# Fitting a minibinder to a SET domain

How does a small helical protein grip a surface made largely of loops and strands? This site, on a SET domain-containing protein from unclassified Gammaproteobacteria, mixes greasy side chains with charges and exposed backbone. Covering the former sheds water favorably, while burying the latter calls for polar partners.

Target sequence: MNNIYFPPYFVVKNGIHGLGVFITADLKKGKIVFKMKGKMVNTPSRTSVQIGMNKHIEDNIAGHINHSCTPNVAVHRRMHYFICLRDIKEGEEIMFDYNQNEDMIAAPFICECCQKKIMGRKRPVKTQPKIRVAEHA

Starting minibinder, 79 residues: GLEPMMTAKQVYEKARALGKDNPIEYAHKYFKKAQRIADEALEAGDFRLFRKLFRQGLKFGKDLYKLQFEWLAEQRDRR

Predicted starting complex, target first:
């Protein structure tokens, strides 16, 4: 059986819940789906993905990856990849857990599947550089 | 067939001229056909054709990635 296929392994299209990122070839656990190429910014936006403390990438493709409480991909913050958490079949939508990856989300919402508020991890912020108090986790 | 593969931009512009709601999805369907043709060339042992189609496919994919960025920016701006 031939299975020649070229990246990209995804297409952005409408699914049941609006625009999403859908896989176009079977991918094994650990496969890199793509590397984010957007602009680096210091604060979250509707299309940003957090890659470190106060470091985000505004990426038009990644910004359309929807949330799931049972994700099938994860952000690799250092290398700026999306990596498969399990085998993903052609036609499946990729989703990551916003509450695991993001400290704060620009537009919080309620997840319809579990009624959990999706707003990020909510971290204490060090905002007083003249007086250093302990950062609370 | 064995006709020259259209570029990603050519297919994208054709989709827009045809009024397709999602020209990226249209171009992606063309991309999958090109992959099948490359598979057939390889299976048939036509290595010269395979190498040509492989190079064209890699460029198509790179350009399609870029067009997806551009198209998504247009969709976001229209809300």
């Amino acid at each position: 059986m031939n299975n020649i296929y070229f990246p990209p392994y995804f297409v952005v299209k409408n699914g049941i819940h609006g625009l999403g990122v859908f896989i176009t070839a079977d991918l094994k656990k650990g496969k890199i789906v793509f590397k984010m190429k957007g602009k680096m910014v210091n604060t979250p936006s509707r299309t940003s993905v957090q890659i470190g403390m106060n470091k985000h990438i505004e990426d038009n493709i990644a910004g359309h990856i929807n949330h799931s409480c049972t994700p099938n991909v994860a952000v690799h913050r250092r290398m700026h990849y999306f990596i498969c958490l399990r085998d993903i079949k052609e036609g499946e939508e990729i989703m990551f857990d916003y509450n695991q990856n993001e400290d704060m989300i620009a537009a919080p919402f309620i997840c319809e599947c579990c009624q959990k508020k999706i707003m990020g991890r909510k971290r204490p912020v060090k905002t007083q550089p003249k007086i250093r108090v302990a950062e609370h986790a | 067939g064995l006709e020259p593969m259209m570029t990603a931009k050519q297919v994208y512009e054709k989709a827009r001229a045809l009024g397709k709601d999602n020209p990226i999805e249209y171009a992606h369907k063309y991309f999958k056909k090109a992959q099948r043709i490359a598979d057939e060339a390889l299976e048939a042992g036509d290595f010269r054709l395979f190498r040509k189609l492989f190079r064209q496919g890699l460029k198509f994919g790179k350009d399609l990635y870029k067009l997806q960025f551009e198209w998504l920016a247009e969709q976001r701006d229209r809300r």

The binder's second helix lies along the target's N-terminal loop, and its third runs from target F6 toward target I61 and H64. Each mutant is built on the best design so far. Structures and binding effects alike are computed, not measured, and may be mistaken.

## A38M and L58E

Set against the starting design, the A38M and L58E mutant has superior predicted binding. In helix 2, A38 has no lasting partner, whereas the longer methionine reaches target Y5 and F6. In helix 3, E58 rests against target F6, which leucine only grazed. Fuller coverage of that ring may explain the gain, and both replacements carry forward.

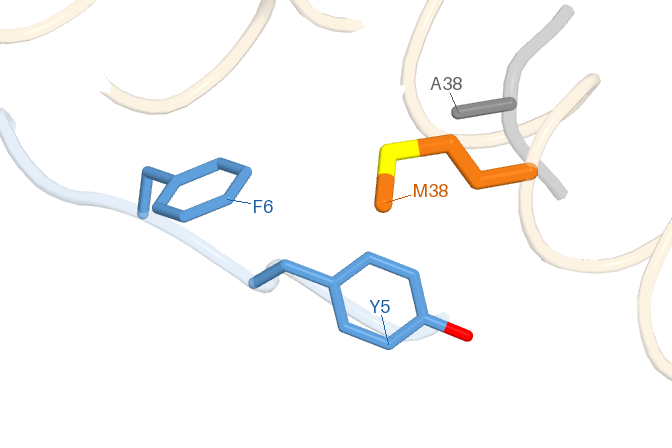
A38M beside target Y5 and F6, with the old side chain gray, the new one orange and target residues blue. In every panel, a dashed line is a polar contact in that particular model; the text goes by what most predictions agree on, which may be fewer bonds.

## E25M and L72Q

Looking at E25M with L72Q, the predicted verdict is strongly unfavorable. Methionine cannot keep E25's salt bridge to target K13, and glutamine brings a polar amide where L72 nestles among target V12, N60, I61 and H64. No reliable bound structure emerges, so either could be responsible.

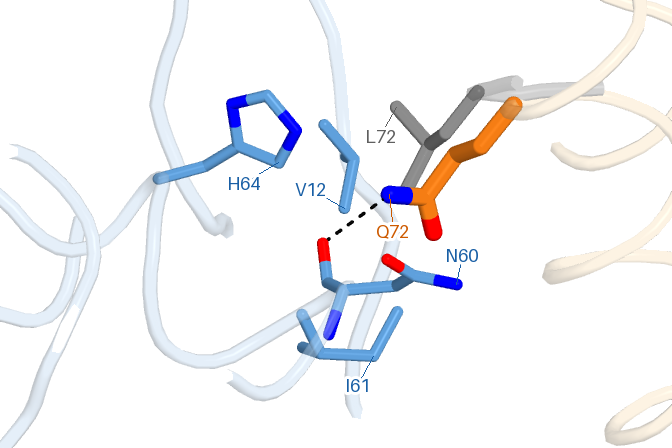
L72Q with target V12, N60, I61 and H64.

## D39M and G57K

Computed for D39M with G57K: much weaker binding. D39 hydrogen-bonds to target N3 and Y5, while methionine finds no stable partner. K57 reaches target F6 but brings a charge near a greasy patch. Binder Q35 also loses its hydrogen bonds to the target backbone, suggesting a loosened loop.

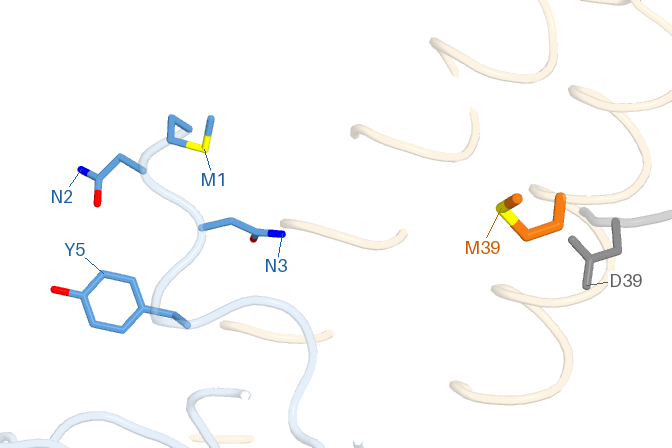
D39M near target N3 and Y5.

## F54D and Y65F

Here F54D and Y65F sharply lower predicted binding, leaving no trustworthy placement. Aspartate puts a charge where F54 meets target F6. Y65, against target F10, K37 and I61, loses only its hydroxyl, so F54D seems the likelier cause.

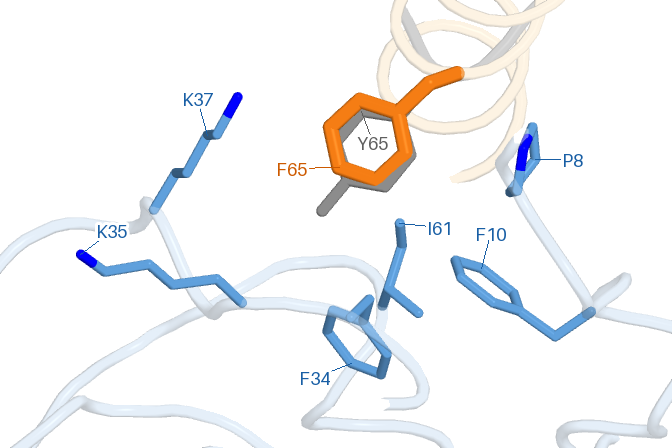
Y65F among target F10, F34, K37 and I61.

## F31L, D39S and F50Y

The F31L, D39S and F50Y mutant is flagged as probably much looser than the best design so far. L31 still touches target F6, and position 50 switches from target Y5 to I4. The short S39 gives up aspartate's hydrogen bonds, which may weaken the hold on this loop.

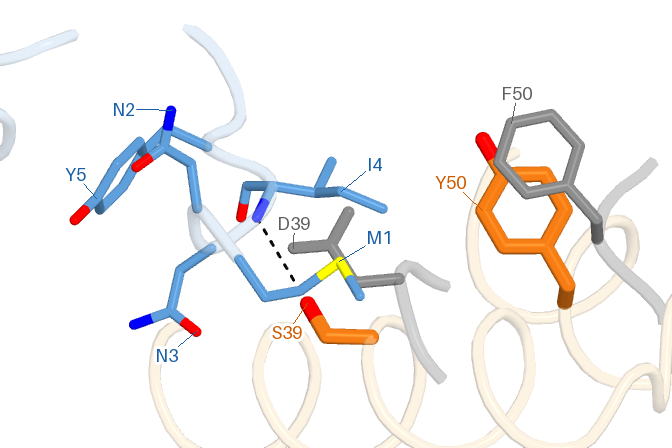
D39S and F50Y beside target N3, I4 and Y5.

## E25R and M38R

Modeling suggests that, with E25R and M38R, the binder loses much of its affinity. Its placement becomes uncertain, but chemistry offers explanations: R25 would repel target K13, formerly a salt-bridge partner, and R38 would add charge where methionine covers target Y5 and F6.

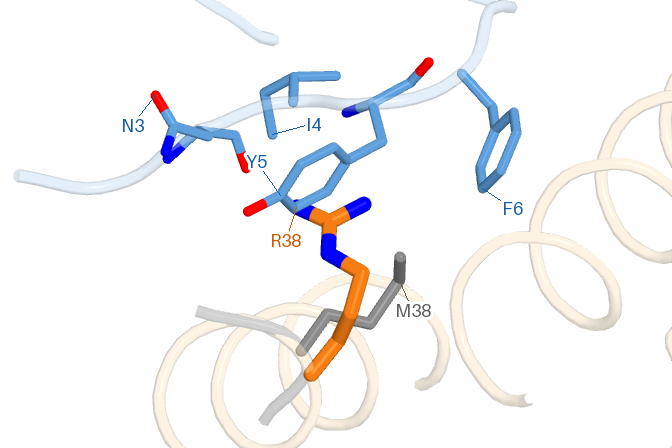
M38R laid onto the earlier design's pose, near target Y5 and F6.

## F31M and D39S

Compared with the best design so far, the F31M and D39S mutant is predicted to be far inferior. M31 keeps contact with target F6, but S39 merely brushes target I4. Hydrogen bonds from binder positions 35 and 39 to the loop disappear, a plausible source of the loss.

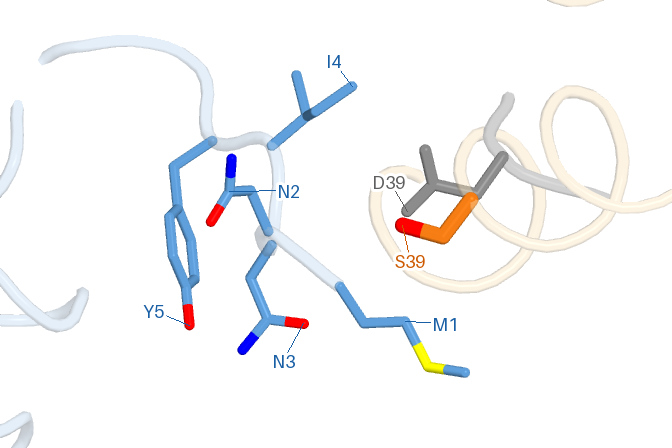
D39S with target N3, I4 and Y5.

## D39I and F69N

For D39I with F69N, the computed verdict is favorable. Isoleucine abandons the hydrogen bonds to target N3 and Y5, and N69 only skims target N60 and I61, where phenylalanine sat closely. Binder F31 gains target P7 and binder Q35 leans on target F6, but the contacts do not really explain the improvement. Both replacements are kept.

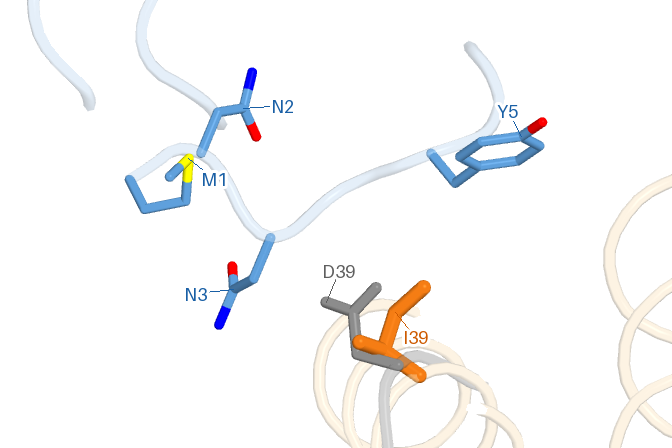
D39I near target N3 and Y5.

## V11A, A34Q and G57L

Computed for V11A, A34Q and G57L: tighter binding. Binder positions 11, in helix 1, and 34, in helix 2, make no persistent target contact before or after. Leucine gives position 57 a hydrophobic side chain against target F6 and generally suits a helix better than glycine. It is the likeliest contributor, though not tested alone. All three carry forward.

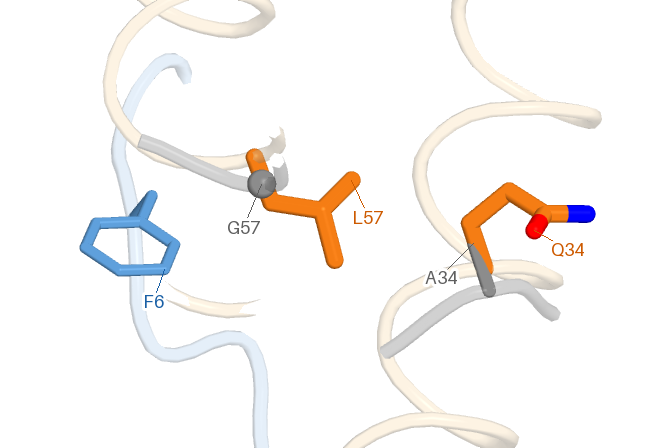
G57L and A34Q with target F6.

## E25K and Y65P

Here E25K and Y65P greatly lower modeled binding, and no dependable complex forms. Lysine would face the like charge of target K13. Proline probably disrupts helix 3, and it removes a tyrosine that contacts target F10, F34 and I61 and hydrogen-bonds to the target K35 backbone.

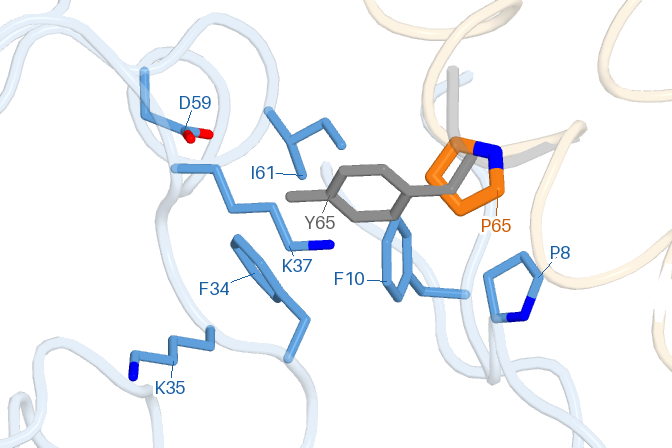
Y65P laid onto the earlier design's pose, among target F10, F34, K35 and I61.

## F54L, L64Y and Y65W

Together, F54L, L64Y and Y65W are expected to bind far more loosely. L54 and Y64 keep their respective target partners, F6 and P8. Tryptophan, perhaps too bulky, retains target F10 and I61 but loses F34 and the K35 backbone bond. Salt bridges to target K13 and E90 also vanish.

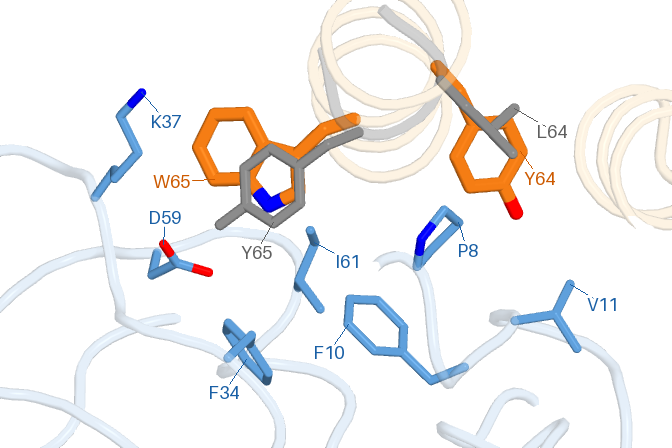
Y65W and L64Y near target P8, F10, F34 and I61.

## L42I and L72Q

Modeling suggests that L42I with L72Q costs a great deal of affinity. Position 42 has no steady partner either way. Q72 gains a hydrogen bond to target H64, but both it and binder Y65 lose target I61. The polar bond apparently cannot repay the lost hydrophobic contact.

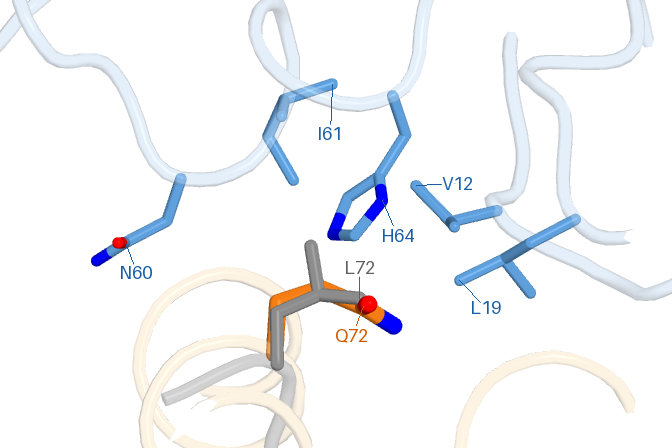
L72Q beside target V12, N60, I61 and H64.

## E25Y and L57M

Set against the best design so far, the E25Y and L57M mutant shows far inferior predicted binding. Y25 lies against target V11 and K13 but cannot form a salt bridge, while M57 still meets target F6. The lost charge may matter, as may binder Q35's lost bond to the target Y5 backbone.

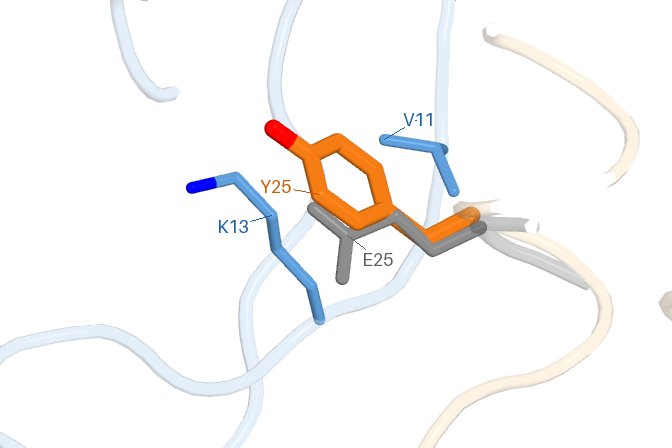
E25Y with target V11 and K13.

## L42E and N69D

Looking at L42E with N69D, the predicted verdict is neutral. Position 42 remains without a partner. D69 keeps its backbone hydrogen bond to target N60 and adds a side-chain one, but leaves target I61. These changes may roughly cancel, and neither replacement is kept.

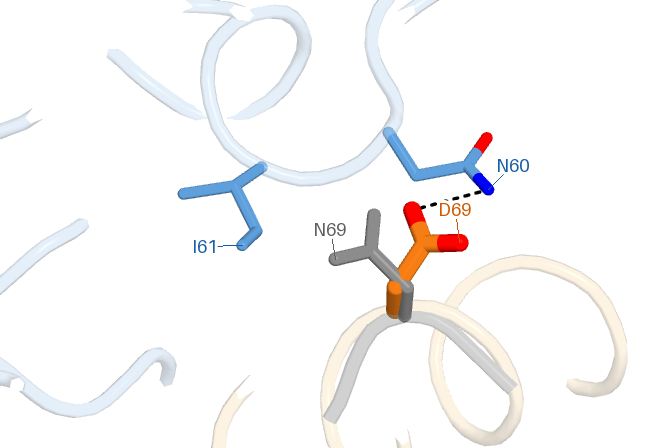
N69D beside target N60 and I61.

## I24L, I39L and L64I

Computed for I24L, I39L and L64I: weaker binding. Only side-chain branching changes. L24 stays at the fringe near target V11, and I64 still meets target P8. L39, however, loses the contact with target Y5 that I39 makes in the best design so far, so shape may count here.

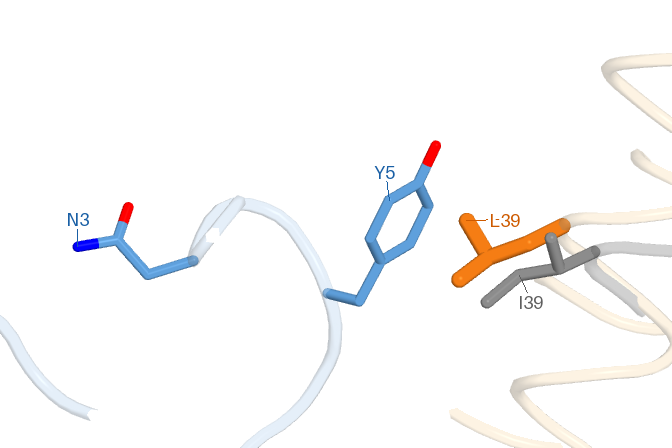
I39L near target N3 and Y5.

## L57N and L72F

Here L57N and L72F lower predicted binding steeply. N57 still touches target F6, but an amide is a poorer hydrophobic partner. F72 reaches target L19 while losing N60 and I61, suggesting that a rigid ring fits this spot less well than leucine.

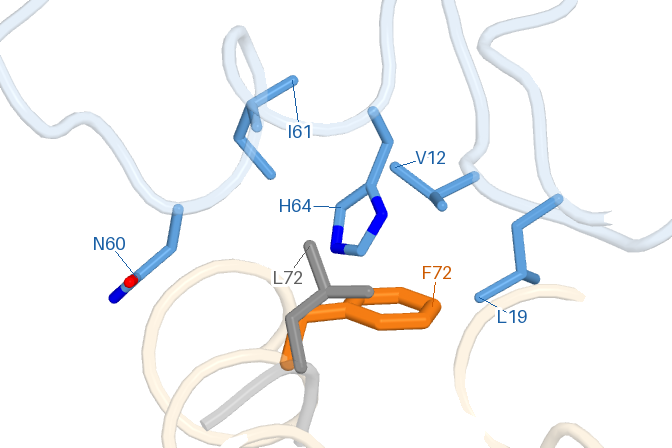
L72F among target V12, L19, N60, I61 and H64.

## F31Y and E58K

Prediction flags F31Y with E58K as probably much looser. Y31 hydrogen-bonds to the target P7 backbone, but of phenylalanine's packing against target F6, P7 and P8, it keeps only P8. K58 reverses a charge while still touching target F6. Either change could unsettle the loop.

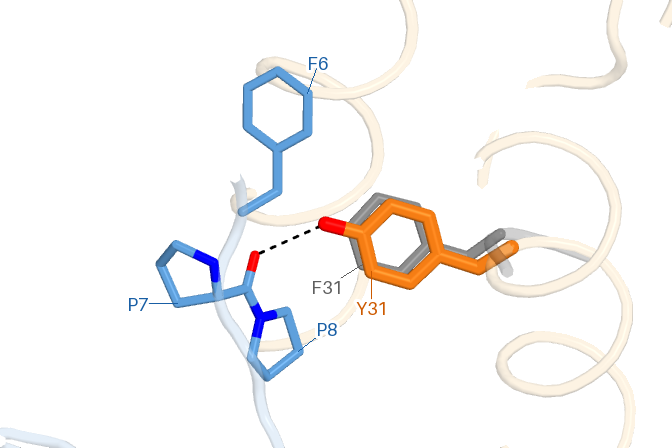
F31Y with target F6, P7 and P8.

## Q10E and Y65E

Modeling suggests that, upon Q10E and Y65E, the binder loses affinity. Binder position 10, in helix 1, has no regular target contact. E65 forms a salt bridge with target K37, which seems poor compensation for tyrosine's packing on target F10, F34 and I61 and its backbone hydrogen bond.

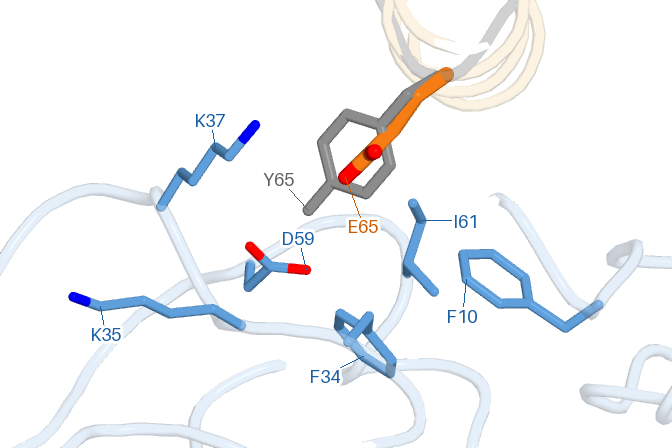
Y65E near target F10, F34, K37 and I61.

## H28Y, Q35Y and L64Q

Against the best design so far, the H28Y, Q35Y and L64Q mutant is computed to bind far worse. Y28 loses histidine's hydrogen bond to target T24, Y35 bonds to the target backbone at I4 instead of Y5 and F6, and Q64 releases target P8. The whole binder shifts, perhaps to accommodate the larger rings, and the salt bridge to target K13 breaks.

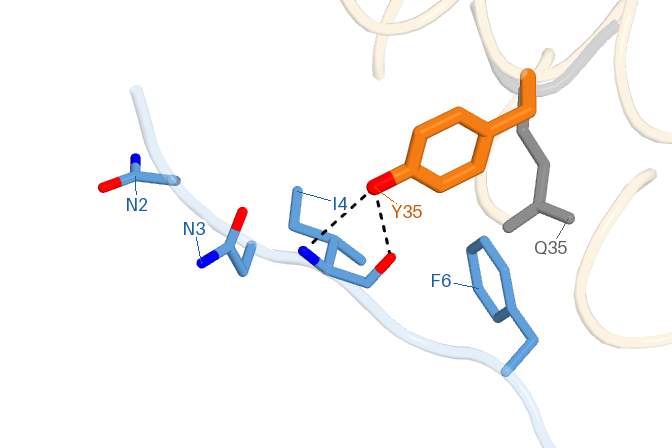
Q35Y near target I4 and F6, with the old binder laid onto the new pose.

## What this target wants

The best design overall carries V11A, A34Q, A38M, D39I, G57L, L58E and F69N. It is predicted to bind far better than the start, with a confidently modeled interface.

Final sequence: GLEPMMTAKQAYEKARALGKDNPIEYAHKYFKKQQRIMIEALEAGDFRLFRKLFRQLEKFGKDLYKLQNEWLAEQRDRR

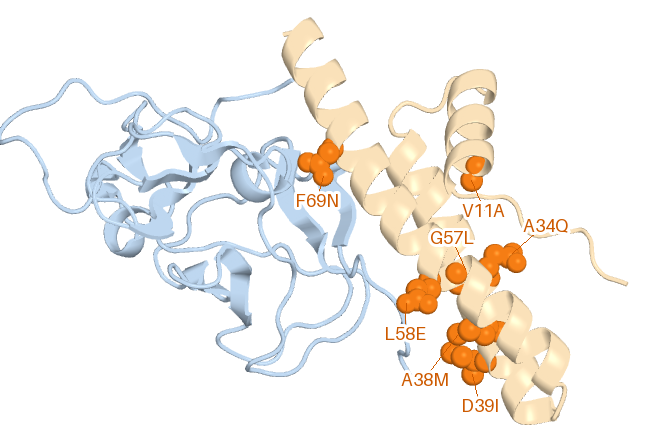
The final complex, with the target pale blue, the binder pale orange and side chains that differ from the start as orange spheres.

The predictions favor surrounding target F6 with nonpolar surface, supplied by binder F31, M38, F54 and L57, with E58 alongside. They favor glutamine at binder position 35 for hydrogen-bonding to the loop's backbone, with I39 against target Y5 and L64 against target P8.

Farther along helix 3, they favor tyrosine at 65, which combines ring packing with a hydrogen bond to the target backbone, and leucine at 72, spanning target V12 and I61. Polar contacts complete the interface: binder E25 with target K13, binder K32 with target E90, and binder H28 with target T24. Binder positions 42 and 69 appear more forgiving.

Because replacements always come in groups, these preferences are inferences. Still, the predictions argue against removing the negative charge at binder position 25, making 38, 54 or 57 charged or polar, enlarging 35, 65 or 72, and trading snug hydrophobic packing at 31, 65 or 72 for a new polar bond.